# A nanobody against a metagenomic TIR domain

The starting design was a 124-residue nanobody that laid its CDR3 along an exposed strand of its target, a TIR domain-containing protein identified in metagenomes. All structures and effects on binding described here came from computation, not from experiment.

Target sequence: MNLSEGPIDIELLKRKMAGAHSLLIMLSNEYIEGMKDPEDEYHLGLNVQIQQAAKGEQDVYLLIRRPIEKDNFSLVMDMLAGSRLKTIVFFDPEDKEDTEMATRIIRFAMASWA

Starting nanobody: QVQLVESGGGLVQAGDSLRVSCAGSGFTFSTAMLGWFRQAPGKEREFVASIQPDGETYYADSVRGRFTISRDNAESMMYLQMNSLKPEDTAVYYCAAFVLLAPTRHVSVYLAYWGQGTQVTVSS

Predicted complex (target, then binder):
């Protein structure tokens, strides 16, 4: 299950973003709170994703793990304001069926743009 | 077919007020998350304000207290009232709609749609 993977492999992420037409970004309260700490180097991968998306060069698909605090949602919208945001999916990670469905919806949307 | 059409932009003086509007069609307006974004020449597009289906609003710090977002679901209209305008508010203002496509018990999918933009120019 792609959405259930743990911390992001920065090197793999950079390779997938290079030359890609679309970006898939997964966010949660925990990831966003980690980004707020300038001394938390373990969240550098998410910052790279956000910076790349903000360039506005690729279609962006955003998956948000519930629950999400409203201040953190507002921060994400601000950070991604410059992006070509196409789809937002909210999902509950504890329901494997819903997580798989969210992934299928995103992949279908990405294929429809080809 | 989803359409978003902005209107109400123009040239105003610093300190003036202006209201921009967005007409939506081709989707269920009342369940959409809606917003305003803006882009000044040579800059990245930035978030201005958003309004949820339940009426909850969010604002960028740069406009908080000066701008008010609202929605009229019966007329399928969204508005941005901009007061105390400054030259730094000069930008193309874009209407955005995040249209609810496939609600399930635990998954909500929104598709993003954008208007063509309306120019707001604030002279000093």
């Amino acid at each position: 299950m792609n959405l259930s993977e743990g911390p992001i492999d920065i090197e793999l992420l950079k390779r997938k973003m290079a030359g890609a037409h679309s970006l898939l970004i997964m966010l949660s309260n925990e990831y966003i709170e980690g980004m707020k700490d300038p001394e938390d180097e373990y969240h550098l991968g998410l910052n790279v994703q956000i910076q790349q998306a903000a360039k506005g060069e690729q279609d962006v698909y955003l998956l948000i793990r519930r629950p999400i605090e409203k201040d953190n949602f507002s921060l994400v919208m601000d950070m991604l304001a410059g992006s070509r945001l196409k789809t937002i999916v909210f999902f509950d990670p504890e329901d494997k069926e819903d997580t798989e469905m969210a992934t299928r919806i995103i992949r279908f949307a990405m294929a429809s743009w080809a | 077919q989803v359409q978003l059409v902005e209107s109400g932009g123009g040239l105003v003086q610093a300190g003036d007020s202006l209201r921009v509007s967005c007409a939506g069609s081709g989707f269920t307006f009342s369940t959409a998350m809606l917003g305003w974004f803006r882009q000044a020449p040579g800059k990245e597009r930035e978030f201005v304000a958003s309004i949820q289906p339940d009426g909850e609003t969010y604002y960028a710090d740069s406009v908080r207290g000066r701008f008010t977002i609202s929605r009229d679901n019966a007329e399928s209209m969204m508005y941005l009232q901009m007061n105390s305008l400054k030259p730094e508010d000069t930008a193309v203002y874009y209407c955005a709609a995040f249209v609810l496509l496939a609600p399930t018990r635990h998954v909500s999918v929104y598709l993003a749609y954008w208007g063509q933009g309306t120019q707001v120019t604030v002279s000093s």

Residues are numbered sequentially along each chain, not by an antibody scheme. The nanobody's Ser108, Tyr110 and Ala112 formed backbone hydrogen bonds with the target's Phe90, Ile88 and Lys86, respectively, as neighbouring strands do in a β-sheet. Beside this pairing, CDR1, CDR2 and the framework covered the target's helix running through Lys70, Phe73 and Met77.

Each design was compared with the reference, the best design up to that point. Substitutions are always in the nanobody, and the contact partners named for them belong to the target.

## The paired strand and the adjoining helix

The first substitution, V109Y, replaced a valine that packed against the target's Val89 and Ile105. According to the model, it likely diminished binding. The tyrosine touched Val89 and Thr87 but no longer Ile105, suggesting that the ring fitted less well between strand and helix than a compact, branched side chain.

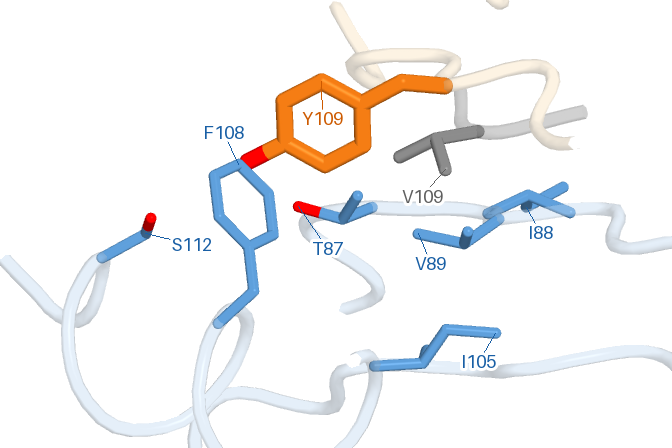
V109Y is shown near the target's Thr87, Val89 and Ile105, with the old side chain gray, the new one orange and target residues blue. Only one of the repeated predictions is pictured each time, with dashes for its possible hydrogen bonds; only those that persist from model to model count as bonds in the text.

E56G/F98L/H106E altered a salt bridge to Lys70, a phenylalanine resting on Met77, Leu85 and Ile88, and a histidine contacting Arg66 and Asp98. This binder was predicted to be far weaker than the reference, and the model could not place it reliably. Lost charge pairing, reduced packing and a new acid near Asp98 could each have contributed.

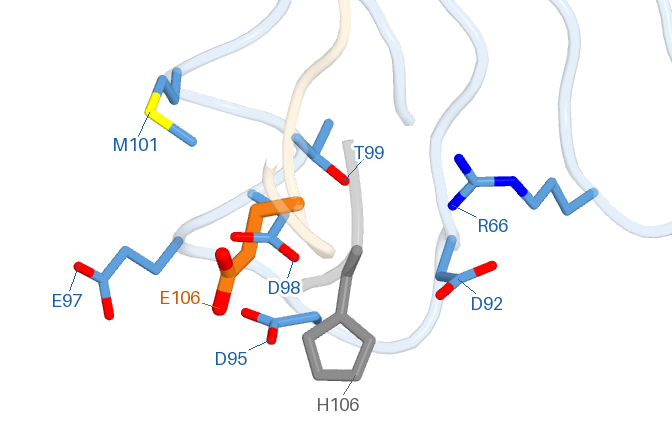
H106E is overlaid on the earlier pose, near the target's Arg66, Asp95, Glu97 and Asp98.

In M33I/Y58F/Y110M, the original residues lay against Phe73, against Lys70 and Ser74, and against Phe90, respectively. Together the substitutions greatly weakened the predicted interaction and left the binding position uncertain. All three new side chains were hydrophobic, so hydrophobicity alone was apparently insufficient.

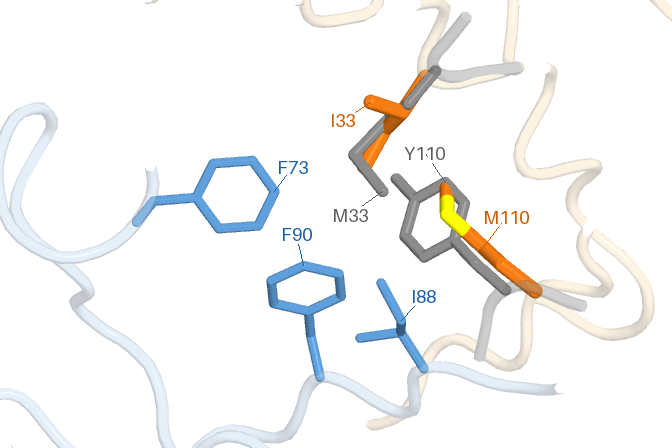
Y110M and M33I are shown with the target's Phe73, Ile88 and Phe90.

M33E changed only the CDR1 methionine on Phe73. Applied to this binder, it was predicted to be severely detrimental, and no dependable complex emerged. A carboxylate is costly to strip of water, and an aromatic patch probably offered nothing in return.

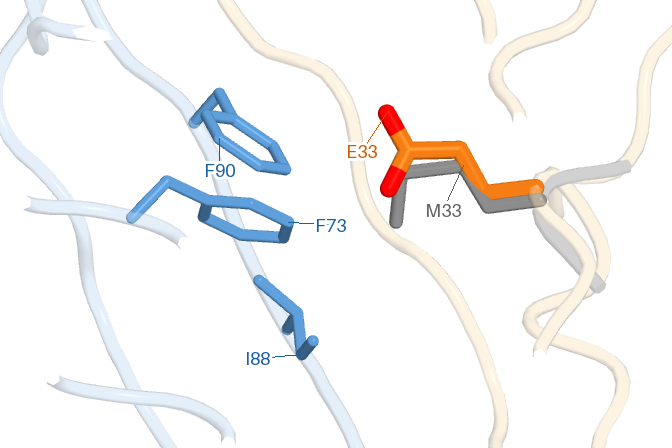
M33E is shown beside the target's Phe73, Ile88 and Phe90.

## The CDR3 loop and its surroundings

T104G/H106Y/V107A changed a threonine with no lasting contact, the histidine at Arg66 and Asp98, and a valine packed on Asp98 and Met101. The modelled interface was worse than that of the reference. Tyr106 only grazed Glu97 and Asp98, while Ala107 touched Phe91 and bonded to Asp98 through its backbone but left Met101. New polar contacts to the target's Asp71 and Ser74 apparently did not compensate.

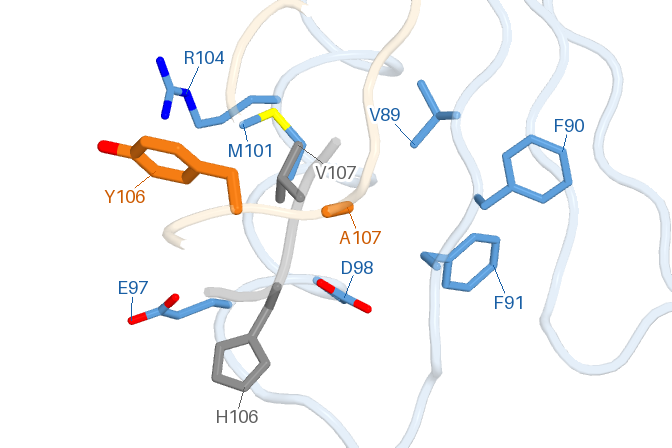
H106Y and V107A are shown near the target's Phe91, Glu97, Asp98 and Met101, with the old binder overlaid on the new pose.

P103S replaced a CDR3 proline that had no steady contact with the target. The model indicated that it likely enhanced binding, and this design became the reference. The serine made no steady contact either, but the nanobody's Leu101, Ala102 and Val107 now reached the target's Ser112, Phe108 and Ile105, while Val107 left Asp98. Removing the proline's backbone constraint may have let the loop settle differently.

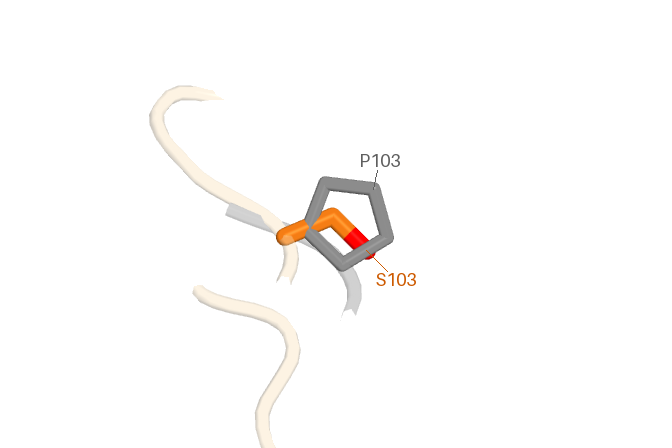
P103S is shown with no target residue near enough to be drawn.

S108M/Y110W/L111Y enlarged three strand residues: the two paired with Phe90 and Ile88, and a leucine lying on Thr87 and Trp113. The resulting binder was expected to be much weaker than the reference and had no trustworthy placement. The added bulk may have kept the two backbones apart.

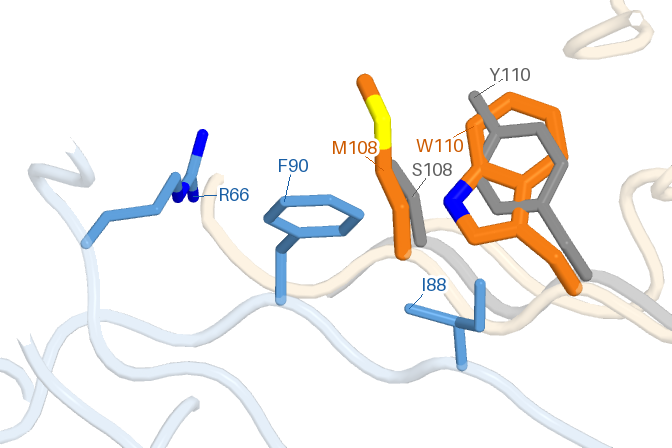
Y110W and S108M are shown with the target's Arg66, Ile88 and Phe90.

Q52F/V99T/L111N replaced a CDR2 glutamine that just brushed Phe73, a valine with no steady contact, and the same leucine. The combination strengthened the predicted interaction and was carried forward with P103S as the new reference. Phe52 packed on Phe73, Asn111 hydrogen-bonded to Thr87, and Thr99 remained without a steady partner. The loop also exchanged its contacts with the target's Phe108 and Ser112 for ones with Asp92, Asp95 and Met101. Both aromatic packing and polar pairing were plausible gains, but no substitution could be credited alone.

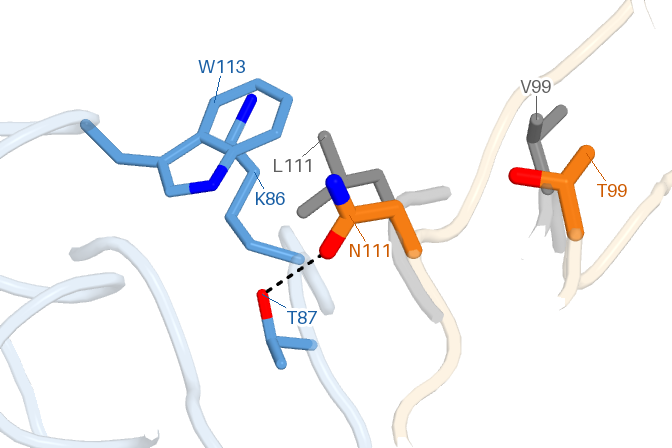
L111N and V99T are shown with the target's Lys86, Thr87 and Trp113.

R105W replaced an arginine that formed salt bridges with Asp95, Glu97 and Asp98. It was predicted to be detrimental to binding. The tryptophan found no stable partner, and the nanobody's Thr104 lost Met101. This acidic cluster appeared to need a positive charge more than a large nonpolar surface.

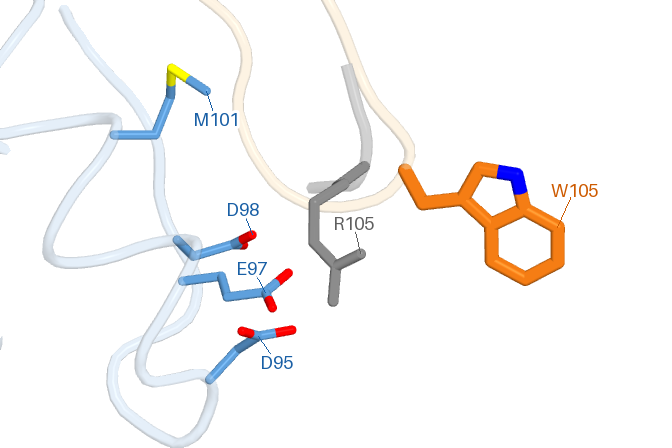
R105W is shown beside the target's Asp95, Glu97, Asp98 and Met101.

## CDR2 and the edge of the sheet

S50D/F52Y/Y110E changed a serine at the fringe of Ser74 and the rings resting on Phe73 and Phe90. The computed interface was far poorer than the reference's, with no well-defined binding position. Two new acids and a hydroxyl near largely nonpolar surfaces were probably difficult to accommodate.

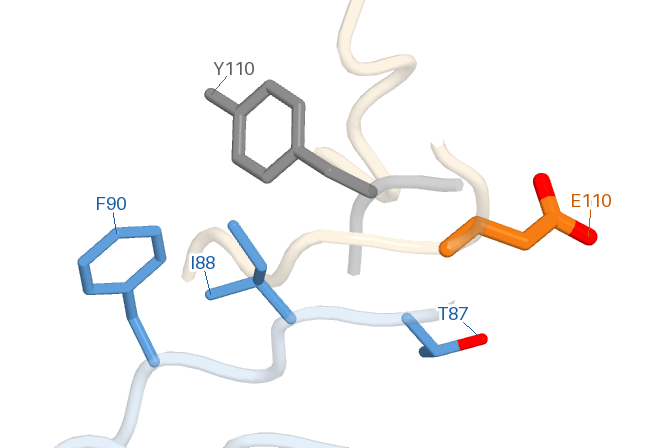
Y110E is overlaid on the earlier pose, with the target's Thr87, Ile88 and Phe90.

Y110S changed only the tyrosine that paired with Ile88 and packed on Phe90. In the model, it likely reduced binding. Serine kept the backbone hydrogen bond but lost the packing, which suggested that the ring contributed something beyond strand pairing.

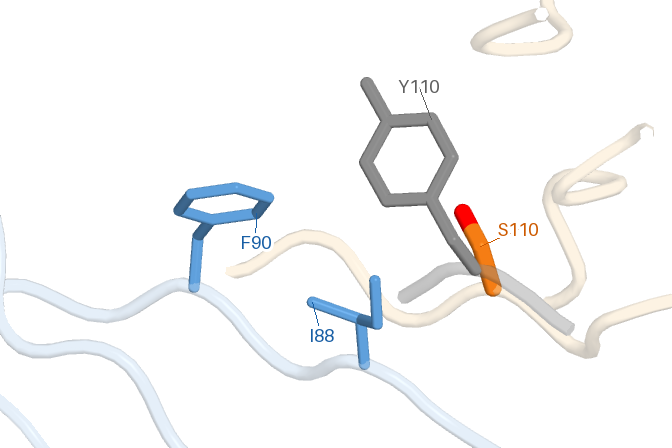
Y110S is shown with the target's Ile88 and Phe90.

Y58N replaced the CDR2 tyrosine lying against Lys70. This binder was predicted to be comparable to the reference, which was retained. The asparagine instead packed against Ser74 and hydrogen-bonded to it, apparently trading one modest contact for another.

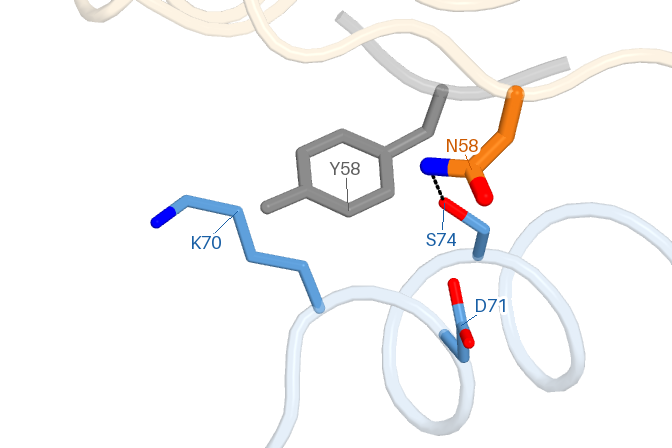
Y58N is shown near the target's Lys70, Asp71 and Ser74.

F52A/H106Y/A112G altered the ring on Phe73, the histidine contacting Arg66, Asp92 and Asp98, and the alanine at Lys86. These substitutions weakened the modelled interaction. Ala52 lost Phe73, Tyr106 retained only Asp92, and Gly112 kept its backbone bond without packing. The nanobody's Arg105 also lost Asp95, so the cost may have been spread over several sites.

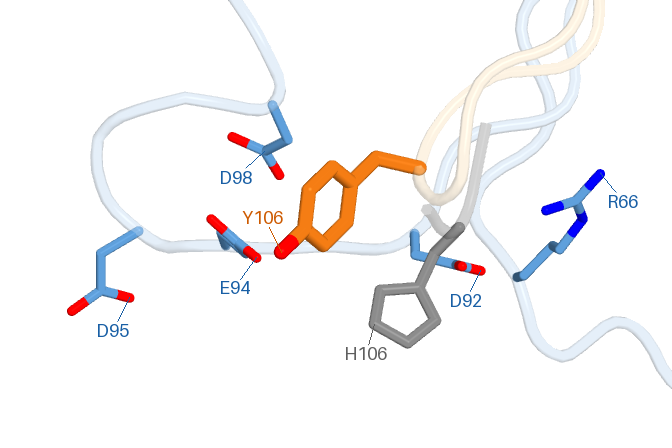
H106Y is shown with the target's Arg66, Asp92, Asp95 and Asp98.

N111P replaced the asparagine hydrogen-bonded to Thr87. It was predicted to be strongly detrimental, leaving the complex without a reliable arrangement. Proline cannot make that side-chain bond, and its restricted backbone probably distorted the strand between two pairing residues.

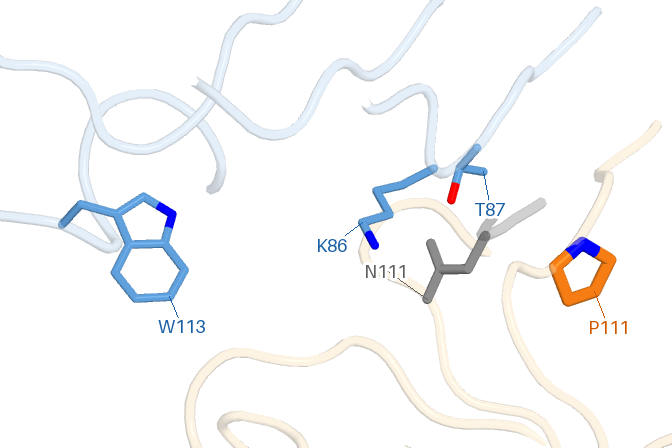
N111P is shown near the target's Lys86, Thr87 and Trp113.

## Side chains along the CDR3 strand

V107L lengthened the side chain packed on Asp98 and Met101. The computed interface was about equal to that of the reference, which stayed in place. Leucine kept both contacts and added Val89 and Ala102, while the nanobody's Thr104 lost Met101. There seemed to be room for the larger residue but no net benefit.

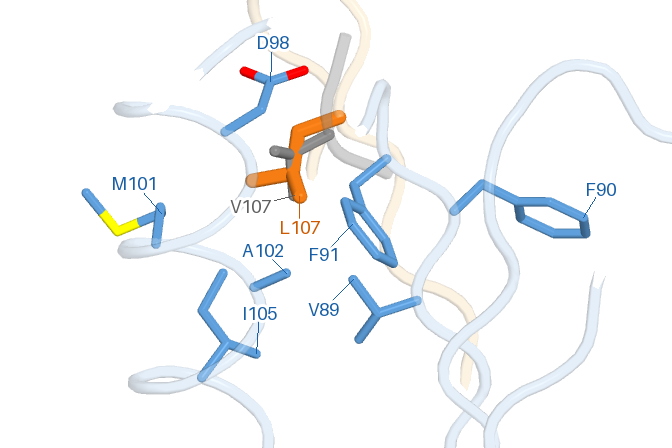
V107L is shown among the target's Val89, Asp98, Met101 and Ala102.

F52L/Y110T/Y113E replaced the rings on Phe73 and Phe90 and a tyrosine with no steady contact. By the model's account, this likely diminished binding greatly. Thr110 hydrogen-bonded to Thr87 and Ile88 but left Phe90, and neither Leu52 nor Glu113 held a contact. The target's Asp71 gained a salt bridge but also lay close to the nanobody's Asp61. Losing both aromatic contacts may have outweighed the new polar bonds.

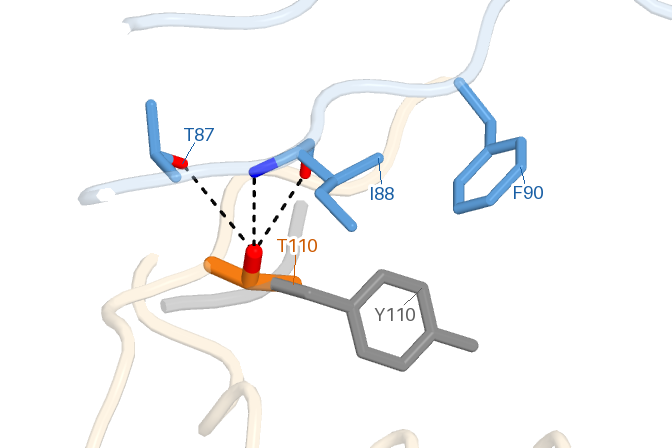
Y110T is shown with the target's Thr87, Ile88 and Phe90.

V107A shortened the valine on Asp98 and Met101, this time alone. The binder was expected to be weaker than the reference. Alanine touched Phe91 and Asp98 but missed Met101. Since leucine kept that contact and was tolerated, this site probably needed more nonpolar bulk than a methyl group.

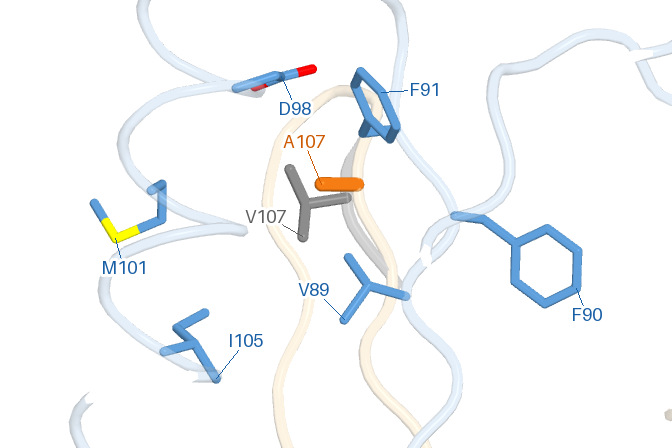
V107A is shown near the target's Phe91, Asp98 and Met101.

N111Y put a ring in place of the asparagine bonded to Thr87. It weakened the predicted interaction. The tyrosine packed on Lys86 and lost the hydrogen bond, suggesting that a small polar side chain suited this position better.

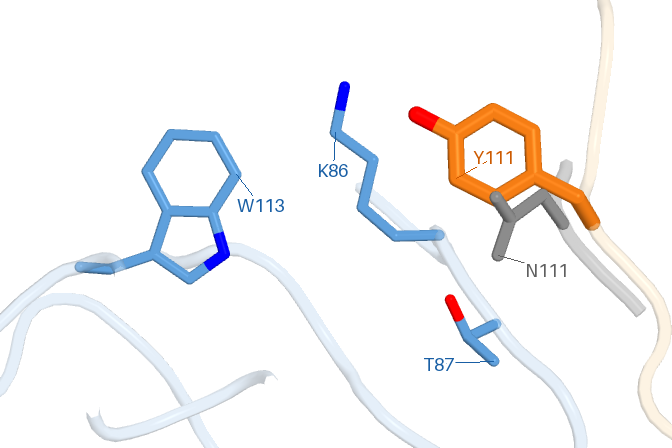
N111Y is shown with the target's Lys86, Thr87 and Trp113.

Y58A/V107P/V109I changed the tyrosine on Lys70, the valine on Asp98 and Met101, and the valine on Val89 and Ile105. The combination was predicted to be unfavorable for binding. Ala58 scarcely reached the target, and Ile109 lost Ile105. Pro107 kept the valine's partners and added Val89 and Phe91, but neighbouring loop residues lost contacts with the target's Arg66, Asp95 and Met101, perhaps because the proline reshaped the loop.

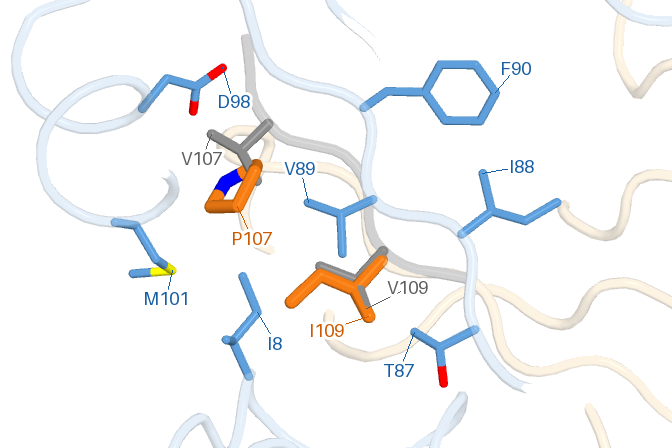
V107P and V109I are shown near the target's Val89, Phe91, Asp98 and Met101, with the old binder overlaid on the new pose.

## What the target asks of a binder

The best design overall carried Q52F/V99T/P103S/L111N. It was predicted to bind far better than the starting nanobody, with a confidently modelled interface.

Final nanobody: QVQLVESGGGLVQAGDSLRVSCAGSGFTFSTAMLGWFRQAPGKEREFVASIFPDGETYYADSVRGRFTISRDNAESMMYLQMNSLKPEDTAVYYCAAFTLLASTRHVSVYNAYWGQGTQVTVSS

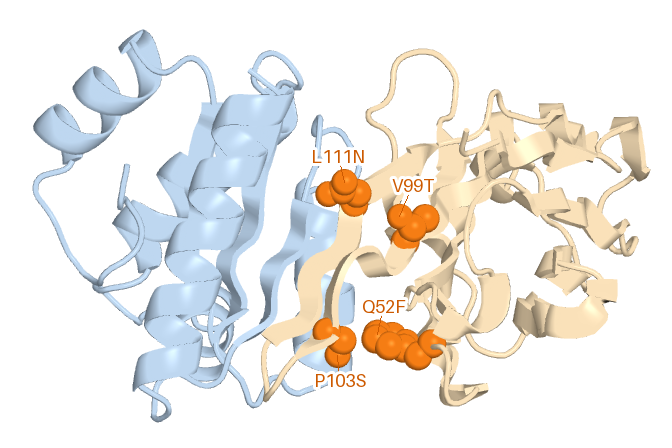
The final complex is shown with the target pale blue, the nanobody pale orange and the side chains that differ from the start as orange spheres.

The predictions favored an extended CDR3 whose residues 108, 110 and 112 paired with the target's strand from Lys86 to Phe90. Along it, they favored valine or leucine at 107 to reach Met101, valine at 109 against Val89 and Ile105, tyrosine at 110 on Phe90, and asparagine at 111 beside Thr87. In the preceding loop, serine was preferred to proline at 103, and arginine at 105 matched the target's acidic cluster.

On the adjoining helix, the best model covered the target's Phe73 with the nanobody's Met33 and Phe52, and paired Lys70 with the nanobody's Asp54 and Glu56, although only Met33 among these was varied alone. Binder position 58 accepted either tyrosine or asparagine.

The predictions argued against an acid at binder position 33, tryptophan in place of Arg105, tyrosine at 109 or 111, proline at 111, and trimming 107 or 110 until they no longer reached their nonpolar partners on the target.